# Reading a nanobody interface with a carrier domain, mutation by mutation

The target is a carrier domain-containing protein from Hyphomicrobiales, and the sequence used here may represent just one domain of it. The site is a largely helical, hydrophobic surface, with neighbouring loops and a few polar and acidic side chains.

Target sequence: MSQAVAASVADRTMGLAYAIAARHAIKPKFDQADALVDVGLSSLDLVNLMVAVEAEFDIMIPPASLTPKNFYSIETIARMVESVRGPNA

The starting binder is a nanobody of 119 residues: QVQLQESGGGLVQPGGSLRLSCAASGFTFSNYDDSWVRQAPGEGREWVSSIRSSDGTTYYADSVKGRFTIARDNVKNTLYLLMDSLKSDDTAVYYCARSRLTREFTFSWGQGTQVTVSS

Structure prediction before any mutation:
């Protein structure tokens, strides 16, 4: 089975997070379900991640979606992205 | 909660200068980052600059390094962006943002101020 046809929203979001983390002296290792507060990302990294997510998925994250629930982990960010994109994705 | 309001935008000629302000009201937090992000017409948002509250460390996108200066006045709870040597490519709506990565995650955008660089 070829996985090159499409990457999930979560996989693409994870890739963005790792690209941002690559600027750190020690790259954090974490899973998509890990709490972002625990993985070594800074709040500056969050700003860069949000900008990158908007560009990657061609969305504008509504202020109402900027919640602790949605920004807990890569998985929850991905679910938020799917919700913002809707069926048009 | 935290409200952010940008001001100081306007029309300026290439090579000109401008100072943007971002007034914060509501809760005062410790250990947060303030950022400037901009959106050019028909494009997505682009990160410009950040300043860390804990130690004052500043960060700049390559496209603005050497031309823009970010600063914070903690007494007035106000963020500034000093923009020098402005170019047409700097034309955008400029937003300030405040973020804090804790168990009680917070992230706020301002409403934006328009900067137009044209001859």
């Amino acid at each position: 089975m070829s996985q090159a046809v499409a990457a999930s929203v979560a996989d693409r979001t994870m890739g963005l997070a790792y690209a941002i983390a690559a600027r750190h002296a020690i790259k954090p290792k974490f899973d998509q379900a890990d709490a972002l507060v625990d993985v070594g990302l800074s709040s500056l990294d969050l700003v860069n991640l949000m900008v990158a997510v908007e560009a990657e998925f061609d969305i504008m994250i509504p202020p109402a979606s900027l919640t602790p629930k949605n920004f807990y982990s890569i998985e929850t960010i991905a679910r938020m992205v799917e919700s913002v994109r809707g069926p048009n994705a | 909660q935290v409200q952010l309001q940008e001001s100081g935008g306007g029309l300026v000629q290439p090579g000109g200068s401008l100072r943007l302000s971002c007034a914060a009201s509501g809760f005062t937090f410790s250990n947060y980052d303030d950022s400037w992000v901009r959106q050019a017409p028909g494009e997505g948002r682009e990160w410009v600059s950040s300043i860390r509250s804990s130690d004052g460390t500043t960060y700049y996108a390559d496209s603005v390094k050497g031309r823009f200066t970010i600063a914070r006045d903690n007494v007035k709870n106000t963020l500034y962006l000093l923009m020098d040597s402005l170019k047409s490519d700097d034309t955008a709506v400029y937003y300030c943002a405040r973020s804090r990565l804790t168990r009680e995650f917070t992230f706020s955008w301002g409403q934006g101020t328009q900067v137009t660089v044209s001859s």

Residues are numbered sequentially along each chain, without an antibody numbering scheme. On the target, the site includes the helical residues Val37, Ser43, Leu44, Leu46, Val47, Met50 and Phe71, along with Leu66 in a loop. The nanobody meets it with its three variable loops, CDR1, CDR2 and CDR3, and part of its framework.

Each candidate is made from the best design so far, called the reference, and compared with it. Every structure, gain, loss and tie described here is a computational estimate rather than a measurement.

## The loops around target Ser43 and Leu44

The first candidate, Ser99Thr + Arg100Phe in CDR3, leaves the modelled interaction about as strong as before. Binder Ser99 forms a hydrogen bond to the backbone of target Ser43, while threonine, with its extra methyl group, rests against target Val47 instead. Arg100 only grazes Ser43, and phenylalanine finds no lasting partner. A polar contact may simply have been traded for a comparable nonpolar one, and the starting design remains the reference.

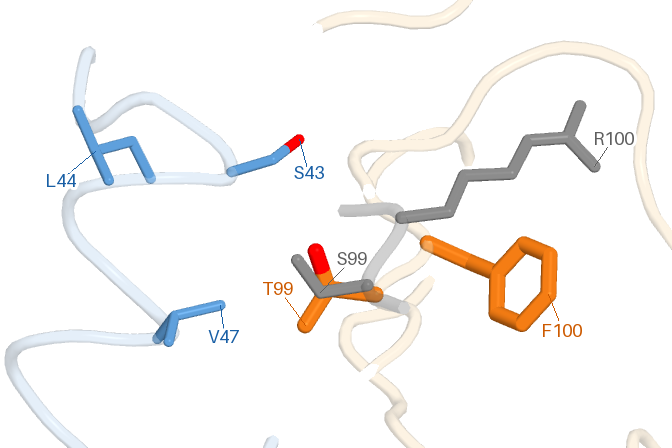
Ser99Thr + Arg100Phe beside target Ser43, Leu44 and Val47, with old side chains in gray, new ones in orange and target residues in blue. These views use one predicted model apiece and draw its polar contacts as dashes; the discussion ignores those that don't recur across predictions.

Asp33Asn + Leu101Lys is far inferior by the score, and the binder can no longer be placed reliably. In the reference, Asp33 of CDR1 hydrogen-bonds to target Ser43 and the backbone of Leu44, while Leu101 of CDR3 nestles among target Leu36, Val37, Leu41, Ser43 and Leu46. Burying a charged lysine there is probably costly, and neutral asparagine may accept hydrogen bonds less well than aspartate. Either mutation could be responsible.

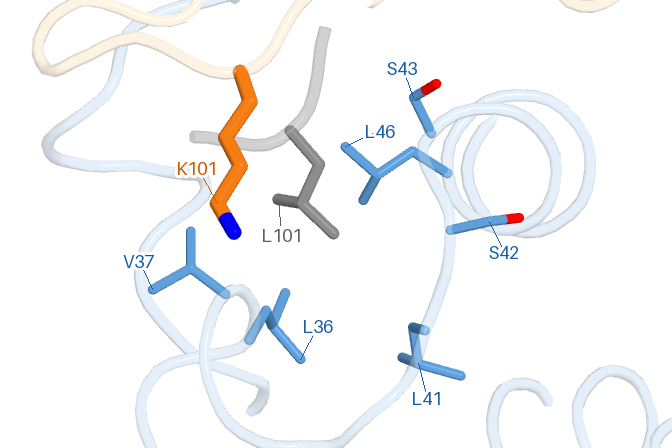
Leu101Lys laid onto the reference pose, with target Leu36, Val37, Leu41, Ser42, Ser43 and Leu46.

With Ser50Thr in CDR2, the score is essentially unchanged. Threonine sits against target Leu44, which serine hardly reaches. However, binder Asp33 stops packing against that leucine and Ser99 loses its hydrogen bond, so the gain and losses may cancel.

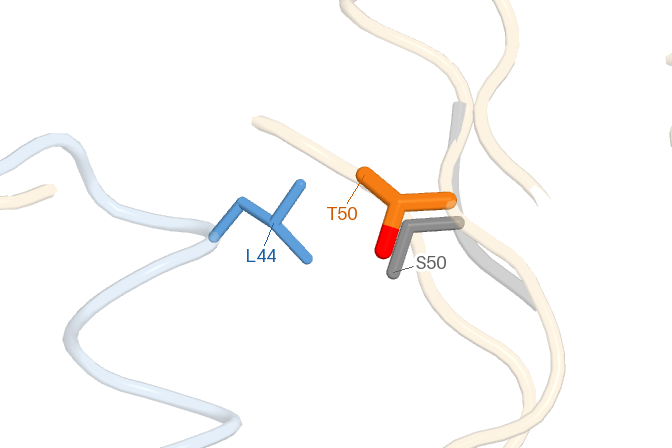
Ser50Thr next to target Leu44.

## The surface around target Val47

Ser35Asp + Phe105Met ties with the reference by the score. In CDR1, Asp35 makes fuller contact with target Val47 than serine does. In CDR3, Phe105 spans target Leu46, Thr67, Pro68 and Phe71, of which methionine retains Leu46 and Phe71. A flexible hydrophobic chain seems able to stand in for the ring, at least in this pairing.

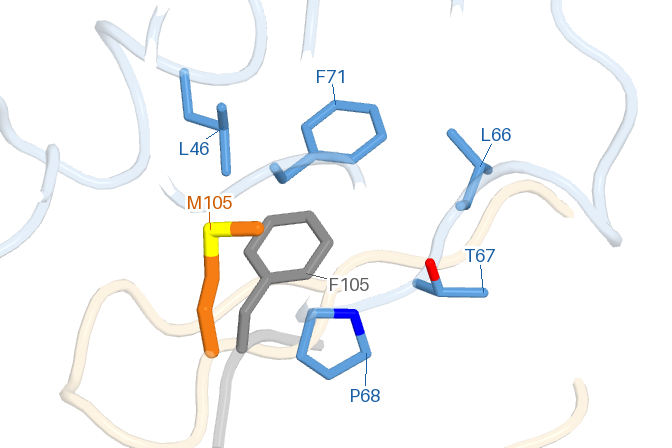
Phe105Met with target Leu46, Leu66, Thr67, Pro68 and Phe71.

The modelled interaction gets much weaker with Arg100Asn + Phe107Arg, both in CDR3, and no trustworthy arrangement of the complex emerges. Binder Arg100 has little contact to lose, whereas Phe107 covers target Val47, Met50 and Leu66. Placing a charge on that oily patch is the likelier cause, although the pair does not isolate it.

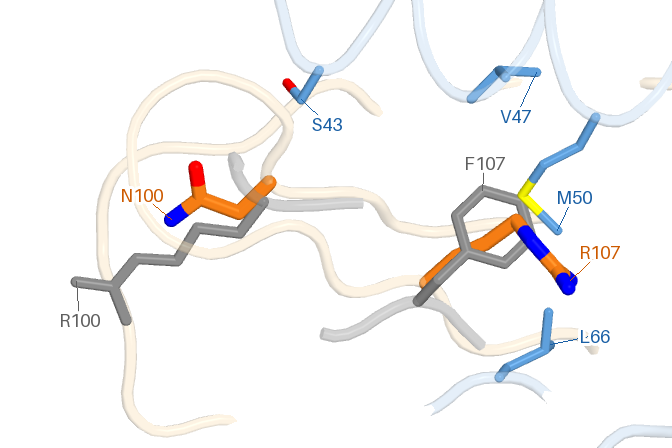
Arg100Asn + Phe107Arg overlaid on the reference pose, with target Ser43, Val47, Met50 and Leu66.

Ser50Met makes no appreciable difference to the score. Like threonine, methionine turns a glancing contact with target Leu44 into proper packing. Meanwhile binder Asp33 loses its packing against target Ser43 and Leu44, and the Ser99 hydrogen bond disappears. Both larger side chains at position 50 appear to gain contact at their neighbours' expense.

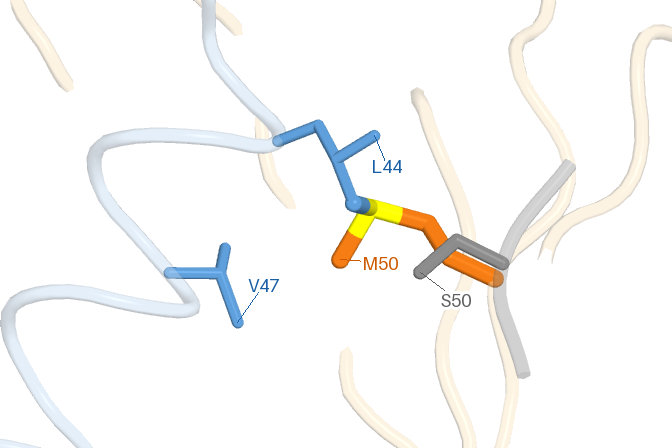
Ser50Met near target Leu44 and Val47.

On its own, Phe107Asp makes the modelled interaction far weaker. The ring that lies across target Val47, Met50 and Leu66 gives way to a short, charged side chain, and the binder's placement becomes uncertain. Here the loss belongs to one position. Aspartate presumably covers little of the patch and would have to shed water with no polar partner in return.

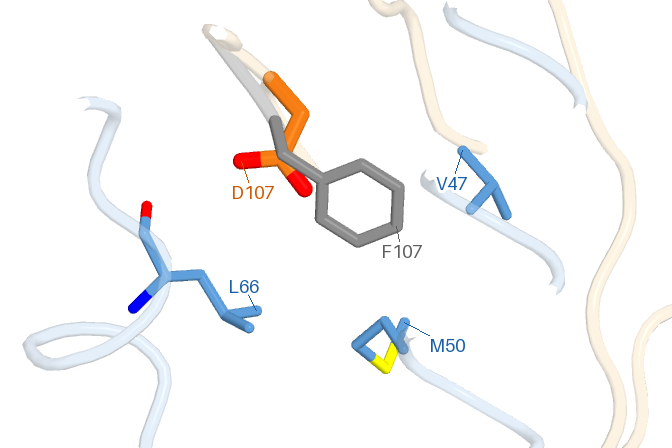
Phe107Asp with target Val47, Met50 and Leu66.

Ser35Met + Phe107Leu comes out level by the score. Of the ring's partners, Leu107 keeps only target Leu66, but binder Met35 and Phe105 both pick up contact with target Val47. Position 107 can therefore do without an aromatic ring in this setting, perhaps because it stays hydrophobic and other residues cover some of the vacated surface.

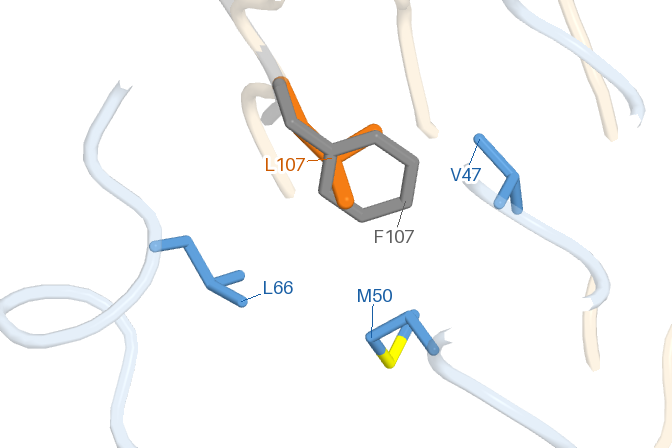
Phe107Leu with target Val47, Met50 and Leu66.

Tyr32Arg + Ser35Arg, both in CDR1, is greatly inferior by the score and yields no dependable model of the complex. The original residues only skim the target, Tyr32 at Ser43 and Ser35 at Leu44 and Val47, so lost contacts explain little. Position 35 has accommodated aspartate and methionine, but arginine may be too large or its positive charge poorly placed. Arg32 could also contribute.

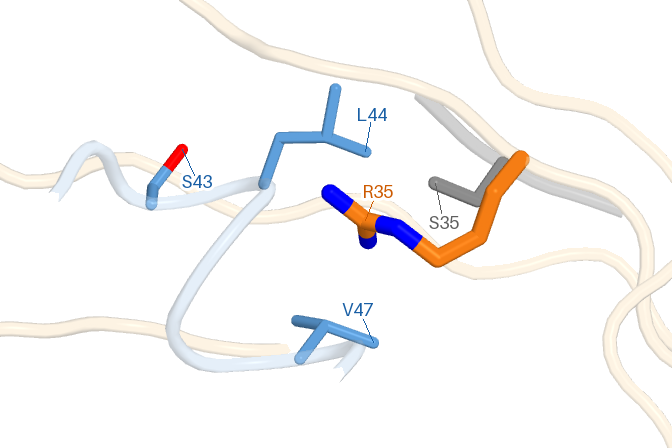
Ser35Arg beside target Ser43, Leu44 and Val47.

## The rim near target Leu44 and Val37

Arg52Ile in CDR2 makes the modelled interaction stronger, and this candidate replaces the starting design as the reference. The contacts do not explain why. Arginine merely brushes target Ser42 and Leu44, isoleucine has no consistent contact, and binder Asp33 loses its packing against Leu44. One possibility is that removing a long, charged side chain beside a hydrophobic surface is useful in itself.

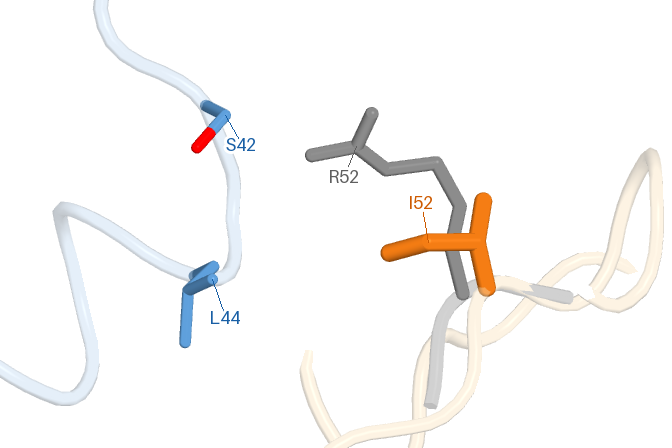
Arg52Ile near target Ser42 and Leu44.

Adding Ser99Thr + Arg103Lys in CDR3 gives a candidate that is superior by the score, and both mutations are carried forward. Position 99 touches target Ser43 and Val47 only lightly, before and after. Arg103 lies against target Val37 and forms a salt bridge with Asp38, whereas lysine keeps just a faint contact with Val37. Elsewhere, framework Trp109 settles onto target Met50. The salt bridge is evidently dispensable in the model, though neither mutation can take sole credit.

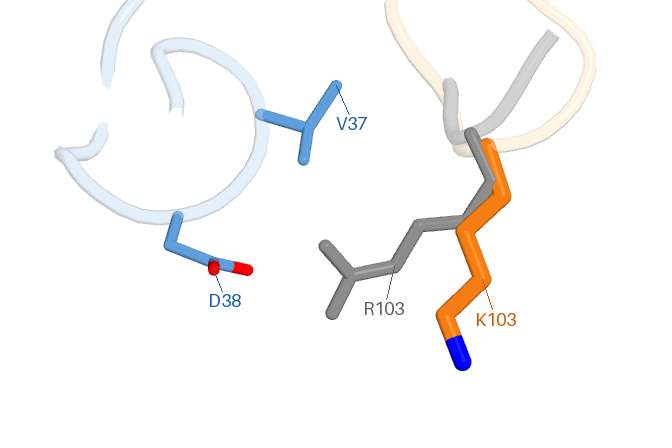
Arg103Lys with target Val37 and Asp38.

Tyr59Arg + Thr102Asn weakens the modelled interaction. In CDR2, the Tyr59 ring leans on target Leu44, which arginine scarcely reaches. Position 102 in CDR3 stays at the fringe of target Val37, while binder Leu101 loses target Leu41 and binder Phe105 loses target Thr67 and Pro68. Poorer cover for Leu44 or a shift in CDR3 could account for the decline.

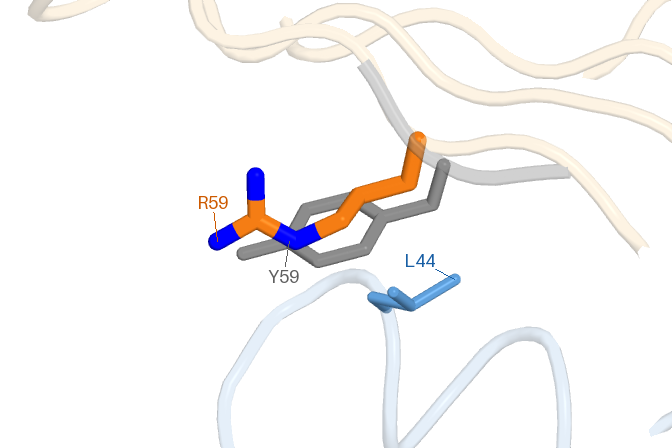
Tyr59Arg next to target Leu44.

The score holds steady with Arg100Leu. Arginine has no stable target contact in this reference, and leucine only grazes target Ser43. Binder Leu101 gains a backbone hydrogen bond to that serine without any evident benefit. Position 100 looks peripheral, and the mutation is not kept.

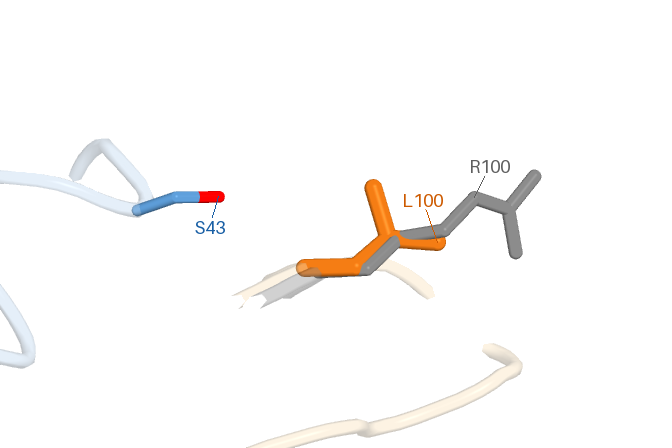
Arg100Leu near target Ser43.

Thr102Arg is inferior by the score. Both side chains make only marginal contact with target Val37, but the neighbours rearrange. Binder Leu101 exchanges target Leu41 and Ser43 for Leu46, Phe105 leaves target Thr67, and Glu104 meets target Pro68. Branched threonine may help shape CDR3, which would also fit the decline in the candidate containing Asn102.

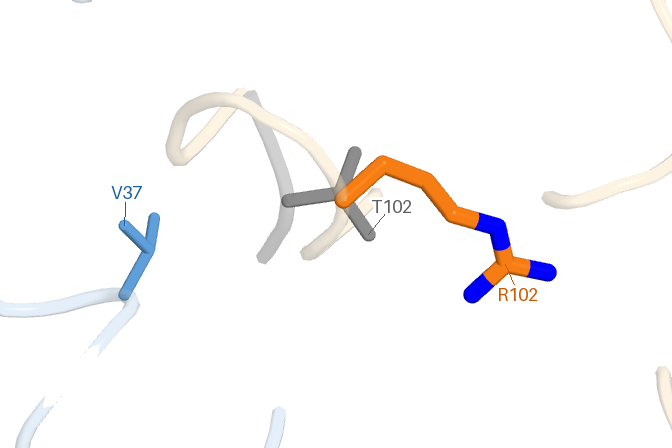
Thr102Arg beside target Val37.

## CDR3 and its neighbours along the target helix

With Asp34Met + Thr99Ser, the modelled interaction gets stronger, and the pair joins the reference. The restored Ser99 hydrogen-bonds to target Ser43, which threonine only brushes. Position 34 in CDR1 has no steady target contact either way. It usually points into a nanobody's core, where methionine should fit better than aspartate, but the two effects cannot be separated. Binder Ser50 also gains contact with target Leu44. The contacts with target Leu41 and Thr67 disappear again, so their loss alone is unlikely to explain the earlier declines.

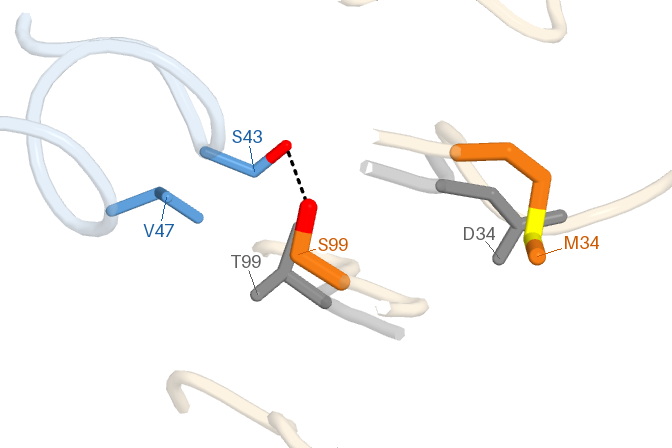
Asp34Met + Thr99Ser with target Ser43 and Val47.

Ser99Thr + Lys103Arg is far inferior by the score. Threonine trades the hydrogen bond to target Ser43 for packing against Val47, and binder Ser50 slips off target Leu44. Arg103, like lysine, hardly reaches target Val37, and its earlier salt bridge does not return. Since Thr99 has also appeared in a tie and a gain, the cause may be arginine, or a need for serine that depends on the surrounding sequence.

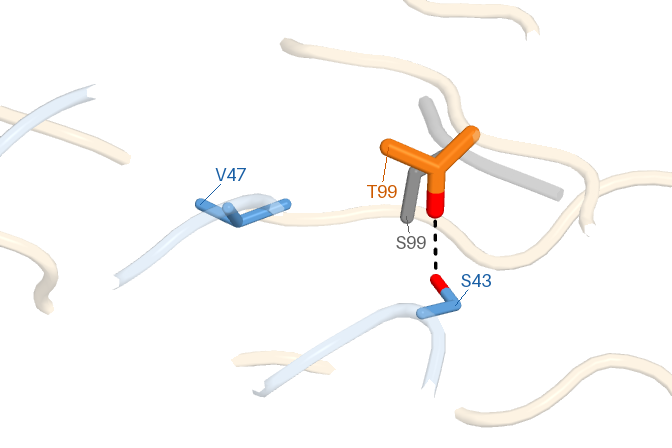
Ser99Thr with target Ser43 and Val47.

Arg100Leu + Phe105Leu leaves the modelled interaction much weaker. Leu100 has no lasting contact and was neutral alone in an earlier reference, which points toward position 105. There, leucine keeps target Leu46 and Phe71, loses Val47, and picks up Leu36 and Val37. It has no shortage of neighbours, so shape may be the issue: branched leucine could fit less well than a flat ring or the flexible methionine tolerated earlier.

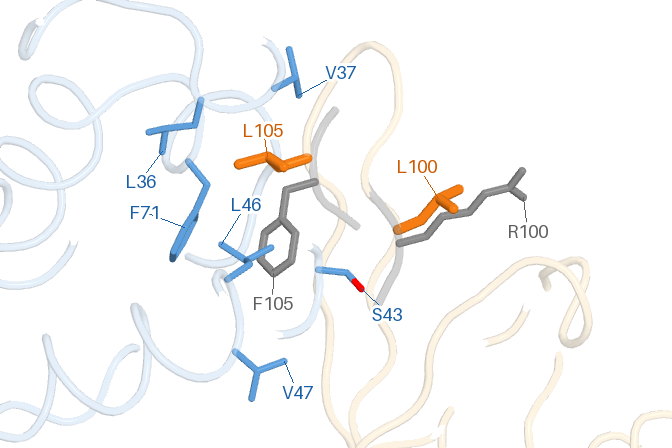
Arg100Leu + Phe105Leu with target Leu36, Val37, Ser43, Leu46, Val47 and Phe71.

By the score, Tyr59Asn + Phe107Tyr falls far below the reference. The small Asn59 gives up most of tyrosine's contact with target Leu44, while Tyr107 holds on to target Met50 and Leu66 but loses Val47. Uncovering Leu44 and bringing a hydroxyl onto a nonpolar patch are both plausible costs, and their shares are unknown.

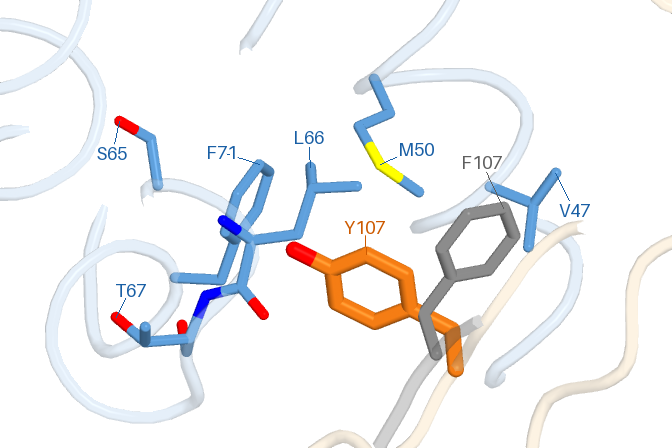
Phe107Tyr with target Val47, Met50, Ser65, Leu66, Thr67 and Phe71.

## The interface as a whole

The best design overall carries Asp34Met + Arg52Ile + Arg103Lys, with position 99 back at its original serine. It is far superior to the start by the score, and its interface is predicted with moderate confidence.

Final sequence: QVQLQESGGGLVQPGGSLRLSCAASGFTFSNYDMSWVRQAPGEGREWVSSIISSDGTTYYADSVKGRFTIARDNVKNTLYLLMDSLKSDDTAVYYCARSRLTKEFTFSWGQGTQVTVSS

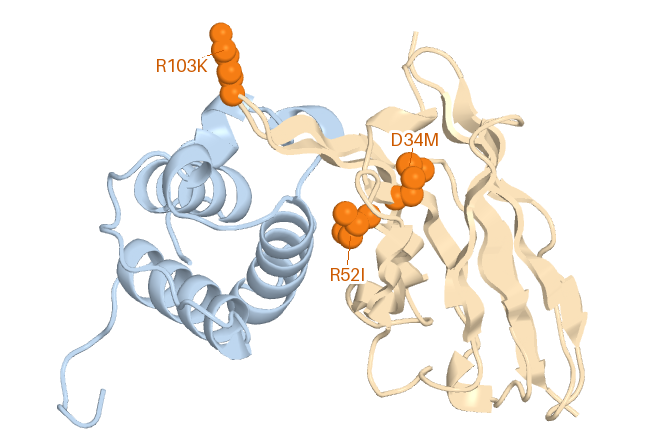
The whole final complex, with the target in pale blue, the binder in pale orange and side chains that differ from the start as orange spheres.

The predictions favor a hydrophobic CDR3 spread over the target's helical face. Binder Leu101 sits by target Val37 and Leu46, Phe105 against Leu46, Val47 and Phe71, and Phe107 across Val47, Met50 and Leu66. Aromatic side chains extend this cover, with binder Trp47 and Tyr59 on target Leu44 and Trp109 on target Met50. The small polar residues Asp33 and Ser99 hydrogen-bond to target Ser43, and framework Arg45 forms a salt bridge with target Glu54. The framework roles rest on modelled contacts alone, since those positions were not varied.

Around this core, the predictions favor isoleucine over arginine at binder position 52 and threonine at 102, along with Met34 and Lys103, each of which arrived as part of a pair. These residues hardly contact the target, whereas extra packing from larger side chains at position 50 brings no predicted gain. The clearest thing to avoid is a charge at position 107. Paired mutations also argue, less directly, against lysine at 101, arginine at 32 or 35, leucine at 105, and giving up Asp33 or the ring of Tyr59.